Minibinder mutations against a GatB/YqeY domain-containing protein from Bacteroidota

Target sequence: MSLELKINNDIKEAMLAKEKTRLESLRAIKAAILLAKTSEGSSHEISDNDVLKIIQKLVKQRKETAEIYKQQNRPELAESELTEAGFMEIYLPKQMTQEELEQVLRQIMEKVGATKPSDMGKVMGVATKELSGKADGRVISETVKRLLN

Starting binder sequence: SNPDWNLTPDDHRYIDEMMEEATQEIMAEIEQQYAEQLARATGGEGAARRRRRFMAALHGQVIPMIEIERQEILAELARRQ

Modelled complex:
């Protein structure tokens, strides 16, 4: 079963269960899929990998918006955005915990010989390639900065 | 939880509200995503007109898509009877 078909089925289930926030999150994915299909000209089938990239982008946007709301002292709006992101993240491969991320980044730092903040470029070059889709790039960079002191 | 569905007037009103919200949500998300993807596009009045036509065409696709979703929900509720 394709990821797009699974999302369509989950939309129906969310409607029948009257799960409004889950439904809104899934419909945002459906809208992005429709836009992607239309922007590429005539209708082309969209792959599961394309759908995953769409979902990753939407999750990132929701988390960025939530951070803005926190900075504006609007925590209820931030929580709403994070809740939507959580429903979308269900379709993504398991995301790394902060502890797992730090362990992987320390292994990368040993591999490239990084010990100082000036070495961040070496670490980021390897980390973004190896952790694509498993962790957000901003979280990776913040964690590397912290680990390199 | 699984709410009871008996196709009462309240159930129909809920379905109608959800379908109306779905159209608005999908168009809002499309507009947001389209703006981000076309931020690189240069243009003037011609680009603005092409953008309006593109969004109108997408709206025309969303309406029947939402109607299909409504029909699928009603069919599922009929099966549960």

The 81-residue binder lays two helices across a mostly helical site. The target offers nonpolar surface at Met15 and Leu16 and again at Ala31, Leu34 and Leu35, bordered by the positive charges of Lys12, Lys18, Lys20, Arg27, Lys30 and Arg62. Every structure and outcome here is a computed prediction, not a laboratory measurement. Each design is made from the current lead, initially the starting binder, and all mutations are in the binder.

Design 1. The prediction for E21K+Q37D+E69D is impaired binding. In the lead, binder Glu21 and Glu69 form salt bridges with target Lys20 and Arg27 respectively, while binder Gln37 only grazes the surface. A lysine at 21 could repel target Lys20, but the variant cannot be placed reliably, so the cause stays open.

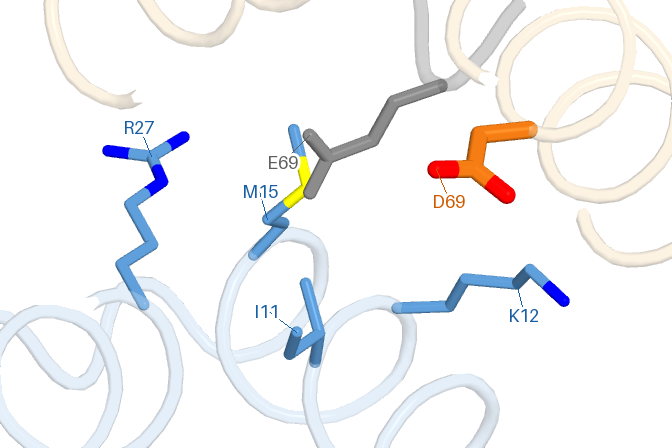
E69D beside target Ile11, Lys12, Met15 and Arg27, with the old side chain gray, the new one orange and target residues blue. The close-ups each come from a single predicted structure, whose polar contacts are dashed; the text goes by what most predictions agree on, which may be fewer bonds.

Design 2. Logged against the current lead, I26V+E72D+E76Q is predicted to be far worse. Binder Ile26 had rested on target Ala31, Glu72 had paired with target Lys12, and Glu76 had leaned on target Leu16. The mutations shorten the first two and neutralize the third. No dependable arrangement emerges to show which change matters.

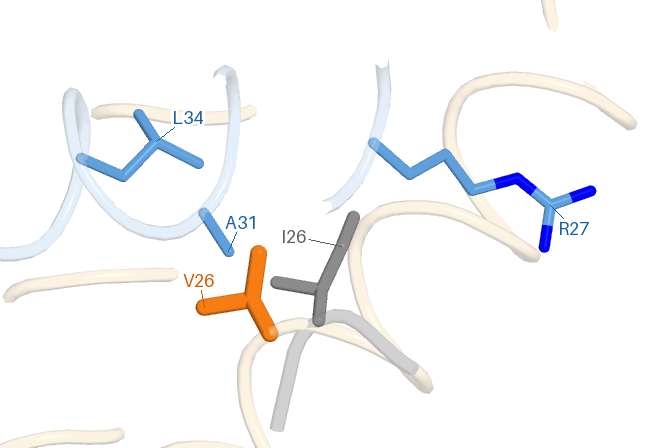
I26V with target Arg27, Ala31 and Leu34.

Design 3. Relative to the current lead, E69D alone is predicted to bind worse. Binder Glu69, on helix 2, lies against target Met15 and pairs with target Arg27; with aspartate, the complex is uncertain. The charge is unchanged, so glutamate's extra methylene probably matters for positioning or packing.

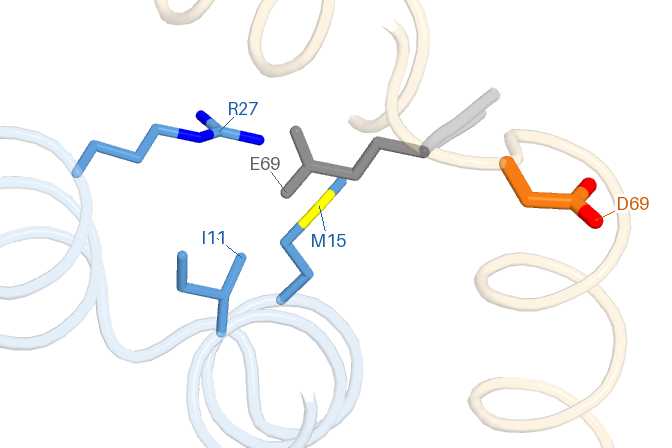
E69D laid onto the earlier design's pose, with target Ile11, Met15 and Arg27.

Design 4. Following E36Y, the target is expected to be bound better, and this becomes the current lead. Binder Glu36, on helix 1, had hydrogen-bonded to target Gln61, which the tyrosine only brushes. Binder Glu76 also comes off target Leu16. These contacts do not explain the gain.

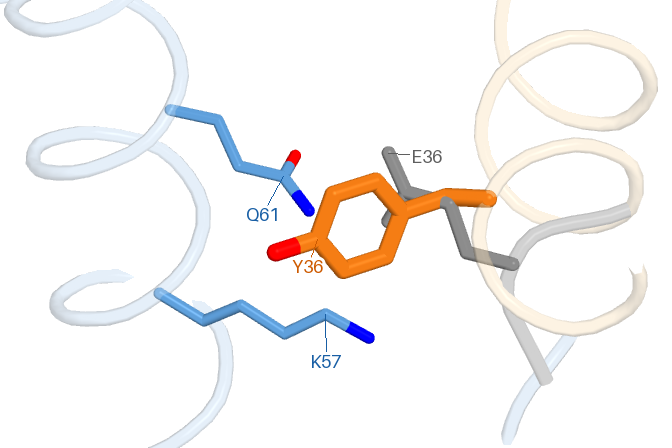
E36Y with target Lys57 and Gln61.

Design 5. Modelling M18E+Q32R+L38T gives improved binding, and all three are carried forward. Binder Met18 had touched target Met15; Glu18 keeps that contact, adds target Leu23 and forms salt bridges with target Lys20 and Arg27. Where binder Gln32 had no lasting partner, Arg32 pairs with target Glu81 and hydrogen-bonds to target Thr65, despite lying against the like-charged target Arg62. Binder position 38 stays uninvolved. The new charge pairs plausibly help, though no mutation is isolated.

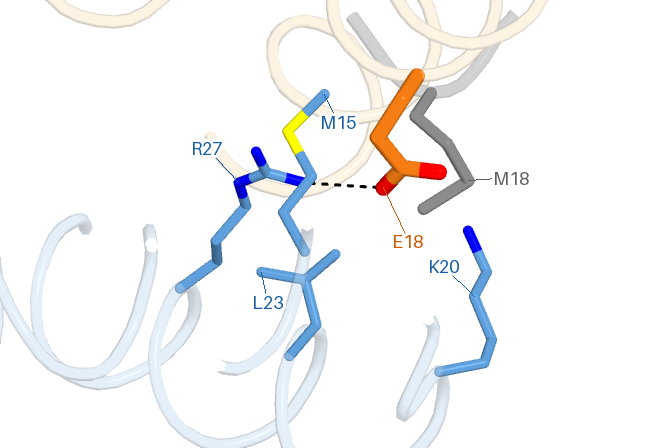
M18E with target Met15, Lys20, Leu23 and Arg27.

Design 6. Set against the current lead, E25I computes as about equivalent and is not kept. Binder Glu25 pairs with target Lys20 and Arg27 but sits near the negative target Glu24. Isoleucine gives up the attraction and the repulsion alike and rests against that glutamate, so the effects may cancel.

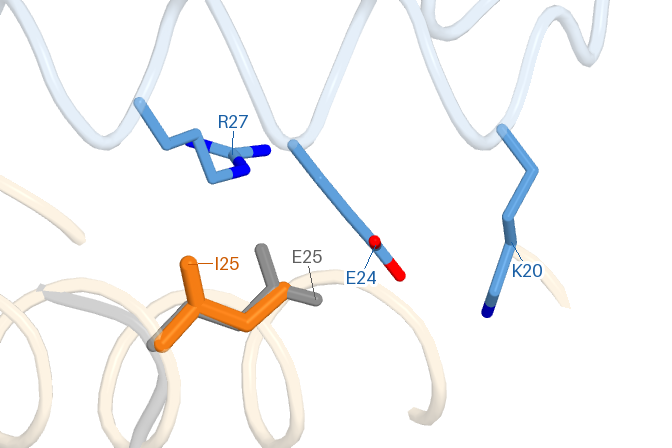
E25I with target Lys20, Glu24 and Arg27.

Design 7. Relative to the current lead, T8S+Q61E+I73L is predicted to bind about the same, so the lead stands. Binder loop position 8 has no stable contact either way. On helix 2, Glu61 settles against target Leu34, which the glutamine only skimmed, while Leu73 keeps target Met15 and Leu16 but loses target Lys12.

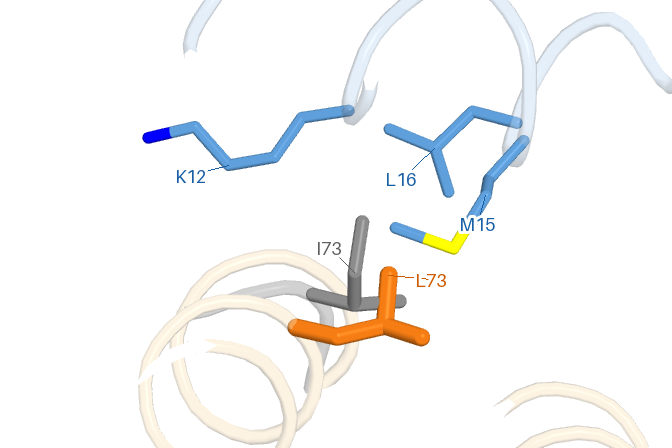
I73L with target Lys12, Met15 and Leu16.

Design 8. With Q61E alone, the target is expected to be bound about as well as before, and the mutation is dropped. Binder Glu61 again meets target Leu34, and binder Arg32 loses its hydrogen bond to target Thr65. The added charge finds no salt-bridge partner, which may be why it brings nothing.

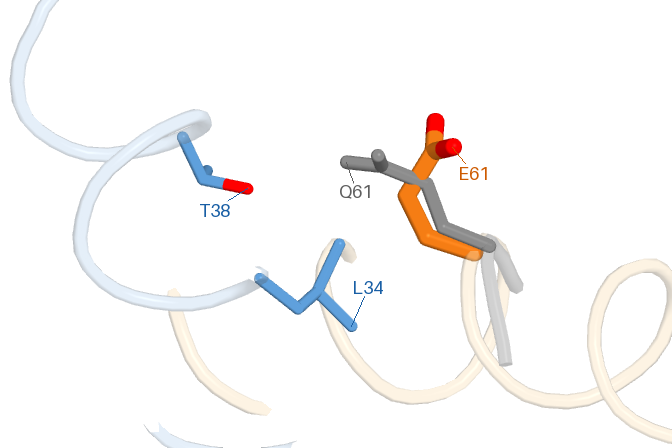
Binder Q61E with target Leu34 and Thr38.

Design 9. The prediction for E29R+M65F+E72D is severely impaired binding. Binder Glu29 had covered target Ala28 and Ala31 and paired with target Arg62. Arginine puts a like charge beside that partner and leaves target Ala31, although it reaches target Glu84. Binder Phe65 keeps methionine's contact with target Lys30, and Asp72 loses the salt bridge to target Lys12. The charge reversal is a reasonable suspect, but is not tested alone.

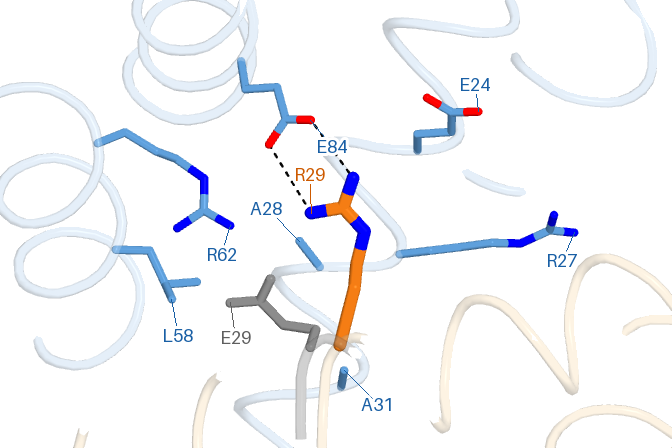
E29R with target Ala28, Ala31, Arg62 and Glu84.

Design 10. Logged against the current lead, Y14W+E25I+T42G is predicted to be better, and all three enter the lead. Binder Tyr14 had contacted target Met15 and Lys18; the larger tryptophan gives up a hydrogen bond to the methionine's backbone but also covers target Leu16. Binder Ile25 trades salt bridges for packing against target Glu24 and Arg27, and loop position 42 stays off the interface. E25I alone changed little, which points toward Trp14 without excluding the glycine or a joint effect.

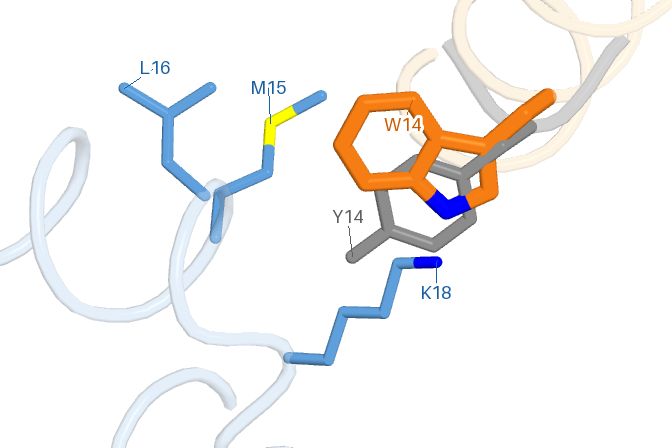
Y14W with target Met15, Leu16 and Lys18.

Design 11. Relative to the current lead, E18H+E69D+R80G is predicted to bind far worse. Binder His18 touches target Met15 and Leu23 but lacks the salt bridge to target Lys20, and Gly80 gives up arginine's contact with target Leu16. Binder Asp69 pairs with target Arg27 and Lys30, so its cost in design 3 is unlikely to be a simple failure to reach. Any of the three may contribute.

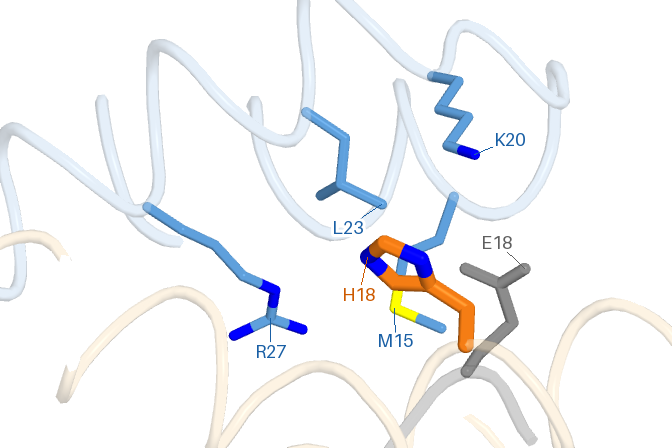
E18H with target Met15, Lys20, Leu23 and Arg27.

Design 12. Following E18L, the target is expected to be bound less well. Leucine still meets target Met15 but cannot form glutamate's salt bridge with target Lys20. This single mutation suggests that binder position 18 benefits from a negative tip as well as nonpolar contact.

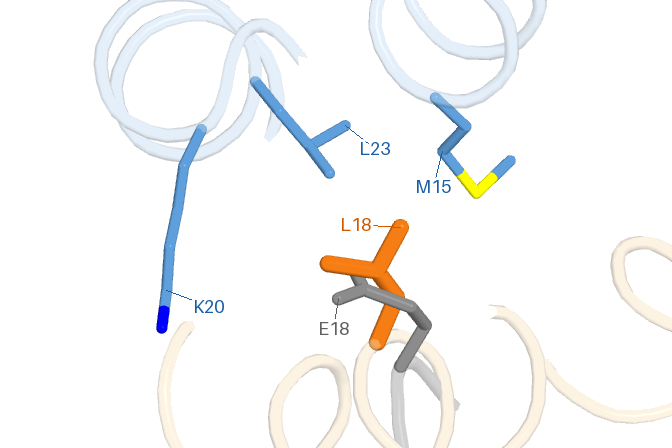
E18L with target Met15, Lys20 and Leu23.

Design 13. Modelling M19F+I30V+E72W gives impaired binding. Binder Phe19 stays on target Met15, Val30 sits more firmly on target Ala31 than isoleucine did, and Trp72 lies against target Lys12 and Leu16 without the former salt bridge. Elsewhere, binder Trp14 loses target Leu16 and binder Met65 loses target Leu34. The bulkier rings may disturb the fit.

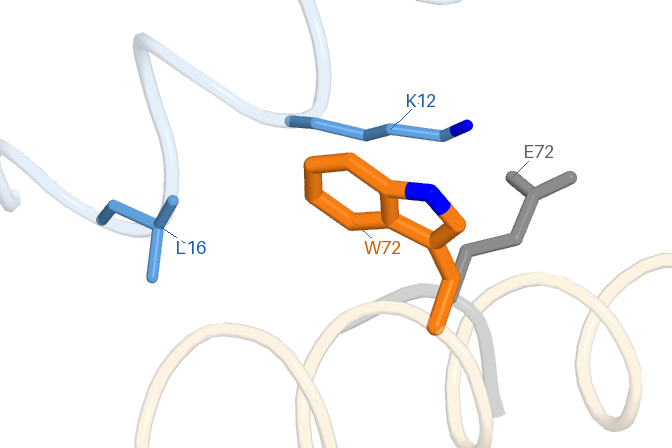
E72W with target Lys12 and Leu16.

Design 14. Set against the current lead, E18Y+E69M+I73T computes as worse. Binder Tyr18 spreads over target Met15, Lys18, Lys20 and Leu23, Met69 touches target Met15 and Lys30, and the smaller Thr73 leaves target Lys12. The salt bridges from binder positions 18, 69 and 72 disappear, and the added packing apparently does not compensate.

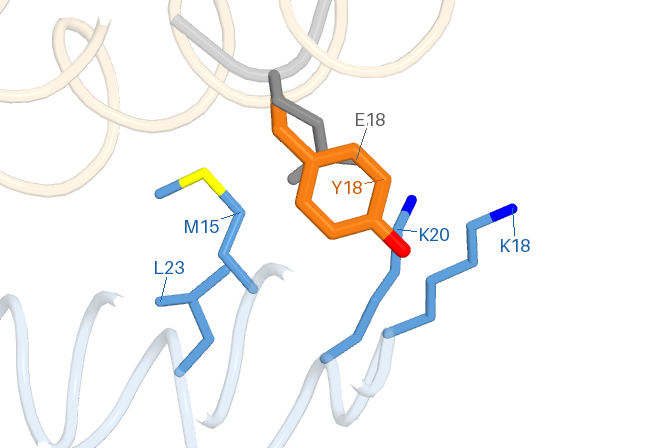
E18Y with target Met15, Lys18, Lys20 and Leu23.

Design 15. Relative to the current lead, E18D+I25V+I73L is predicted to bind worse. Binder Asp18 pairs with target Arg27 instead of target Lys20, Val25 no longer reaches target Arg27, and Leu73 loses target Lys12. I73L was tolerated within design 7, so the shortened side chains are the likelier cause.

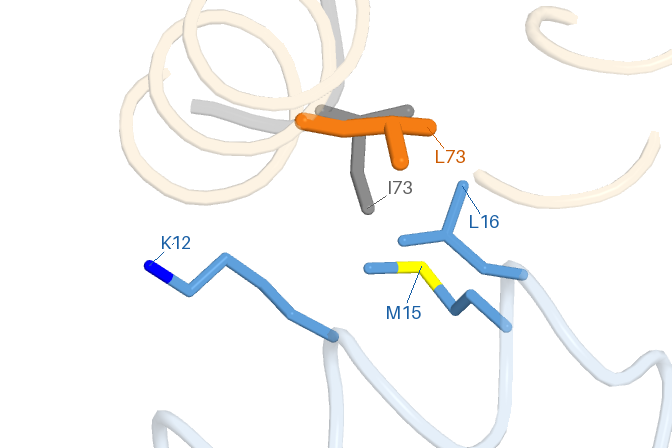
I73L with target Lys12, Met15 and Leu16.

Design 16. After E72S, the target is expected to be bound about as well as by the current lead, which stays. Serine replaces glutamate's packing and salt bridge at target Lys12 with a hydrogen bond. This particular charge pair appears dispensable.

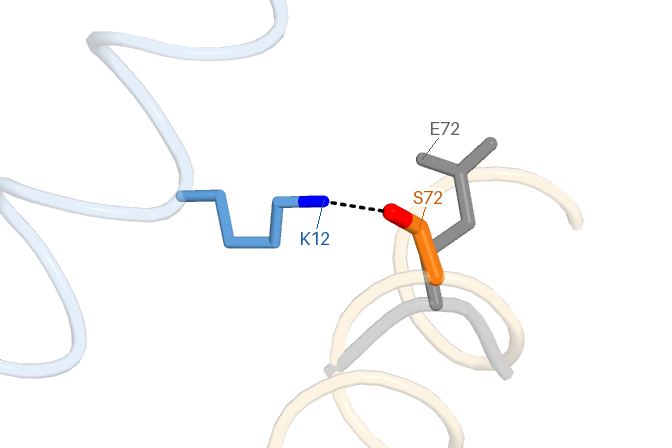
E72S with target Lys12.

Design 17. The prediction for I73L alone is essentially unaltered binding, and it is not adopted. Leucine loses target Lys12 but still covers target Met15 and Leu16. Either isomer seems to suit this nonpolar patch, even though binder Trp14 and Glu18 lose some packing.

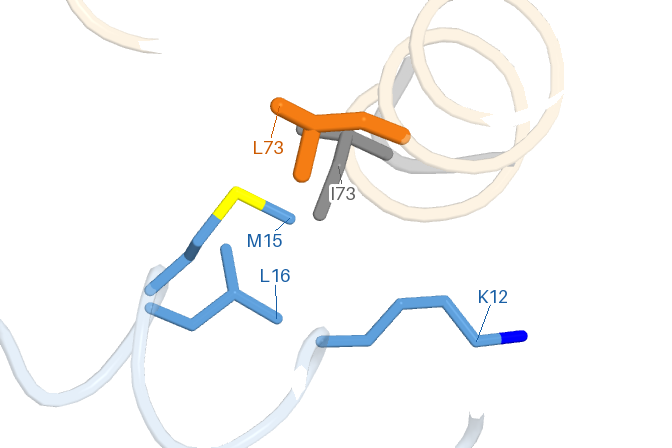
I73L with target Lys12, Met15 and Leu16.

Design 18. Logged against the current lead, E18D+Q33H+Y36E is predicted to be far worse. Binder Asp18 again switches from target Lys20 to target Arg27. Binder His33 keeps target Leu35 but loses glutamine's hydrogen bond to target Gln61. In this lead, binder Tyr36 rests on target Gln61 and hydrogen-bonds to target Glu64, whereas Glu36 hardly engages. These losses along helix 1 may add up.

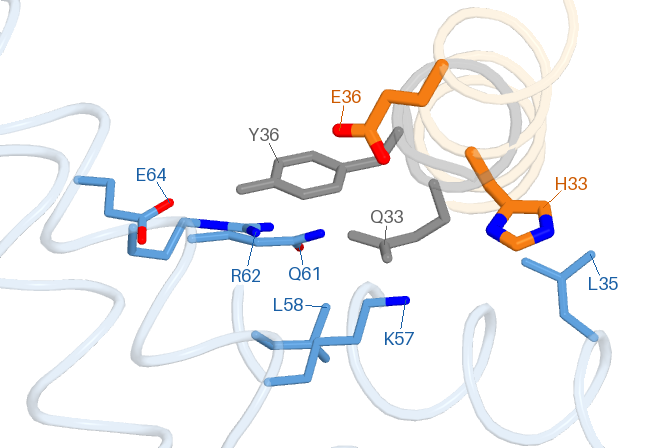
Q33H and Y36E with target Leu35, Lys57, Gln61 and Glu64.

The best overall is design 10, which carries Y14W+M18E+E25I+Q32R+E36Y+L38T+T42G. It is predicted to bind far better than the starting binder, and its interface is modelled with confidence.

Final binder sequence: SNPDWNLTPDDHRWIDEEMEEATQIIMAEIERQYAYQTARAGGGEGAARRRRRFMAALHGQVIPMIEIERQEILAELARRQ

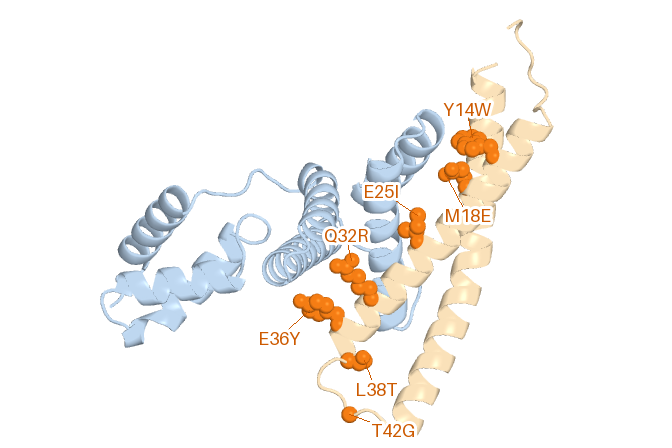
The whole final complex, with the target pale blue, the binder pale orange and side chains that differ from the start as orange spheres.

The predictions favor a binder that covers the target's nonpolar patches and meets the surrounding positive charges with glutamates. Single mutations give the clearest support to binder Glu18, facing target Lys20; Glu69, facing target Arg27; and Tyr36, beside target Gln61. Support comes only from combined mutations for binder Trp14 over target Met15 and Leu16, Glu29 at target Arg62, Arg32 at target Glu81, and Gln33 at target Gln61. Nonpolar binder residues Ile26, Phe54, Leu58 and Met65 cover the target's Ala31, Leu34 and Leu35 patch, though their separate contributions are untested.

There is latitude at several binder positions: 25 accepts glutamate or isoleucine, 61 glutamine or glutamate, 72 glutamate or serine, and 73 isoleucine or leucine. The predictions disfavor shortening binder Glu69 to aspartate or replacing binder Glu18 with leucine, and every combination that replaces Glu18 or reverses the charge at 21 or 29 also fares worse. Keeping a charge is not always enough, and extra packing does not reliably make up for a lost salt bridge.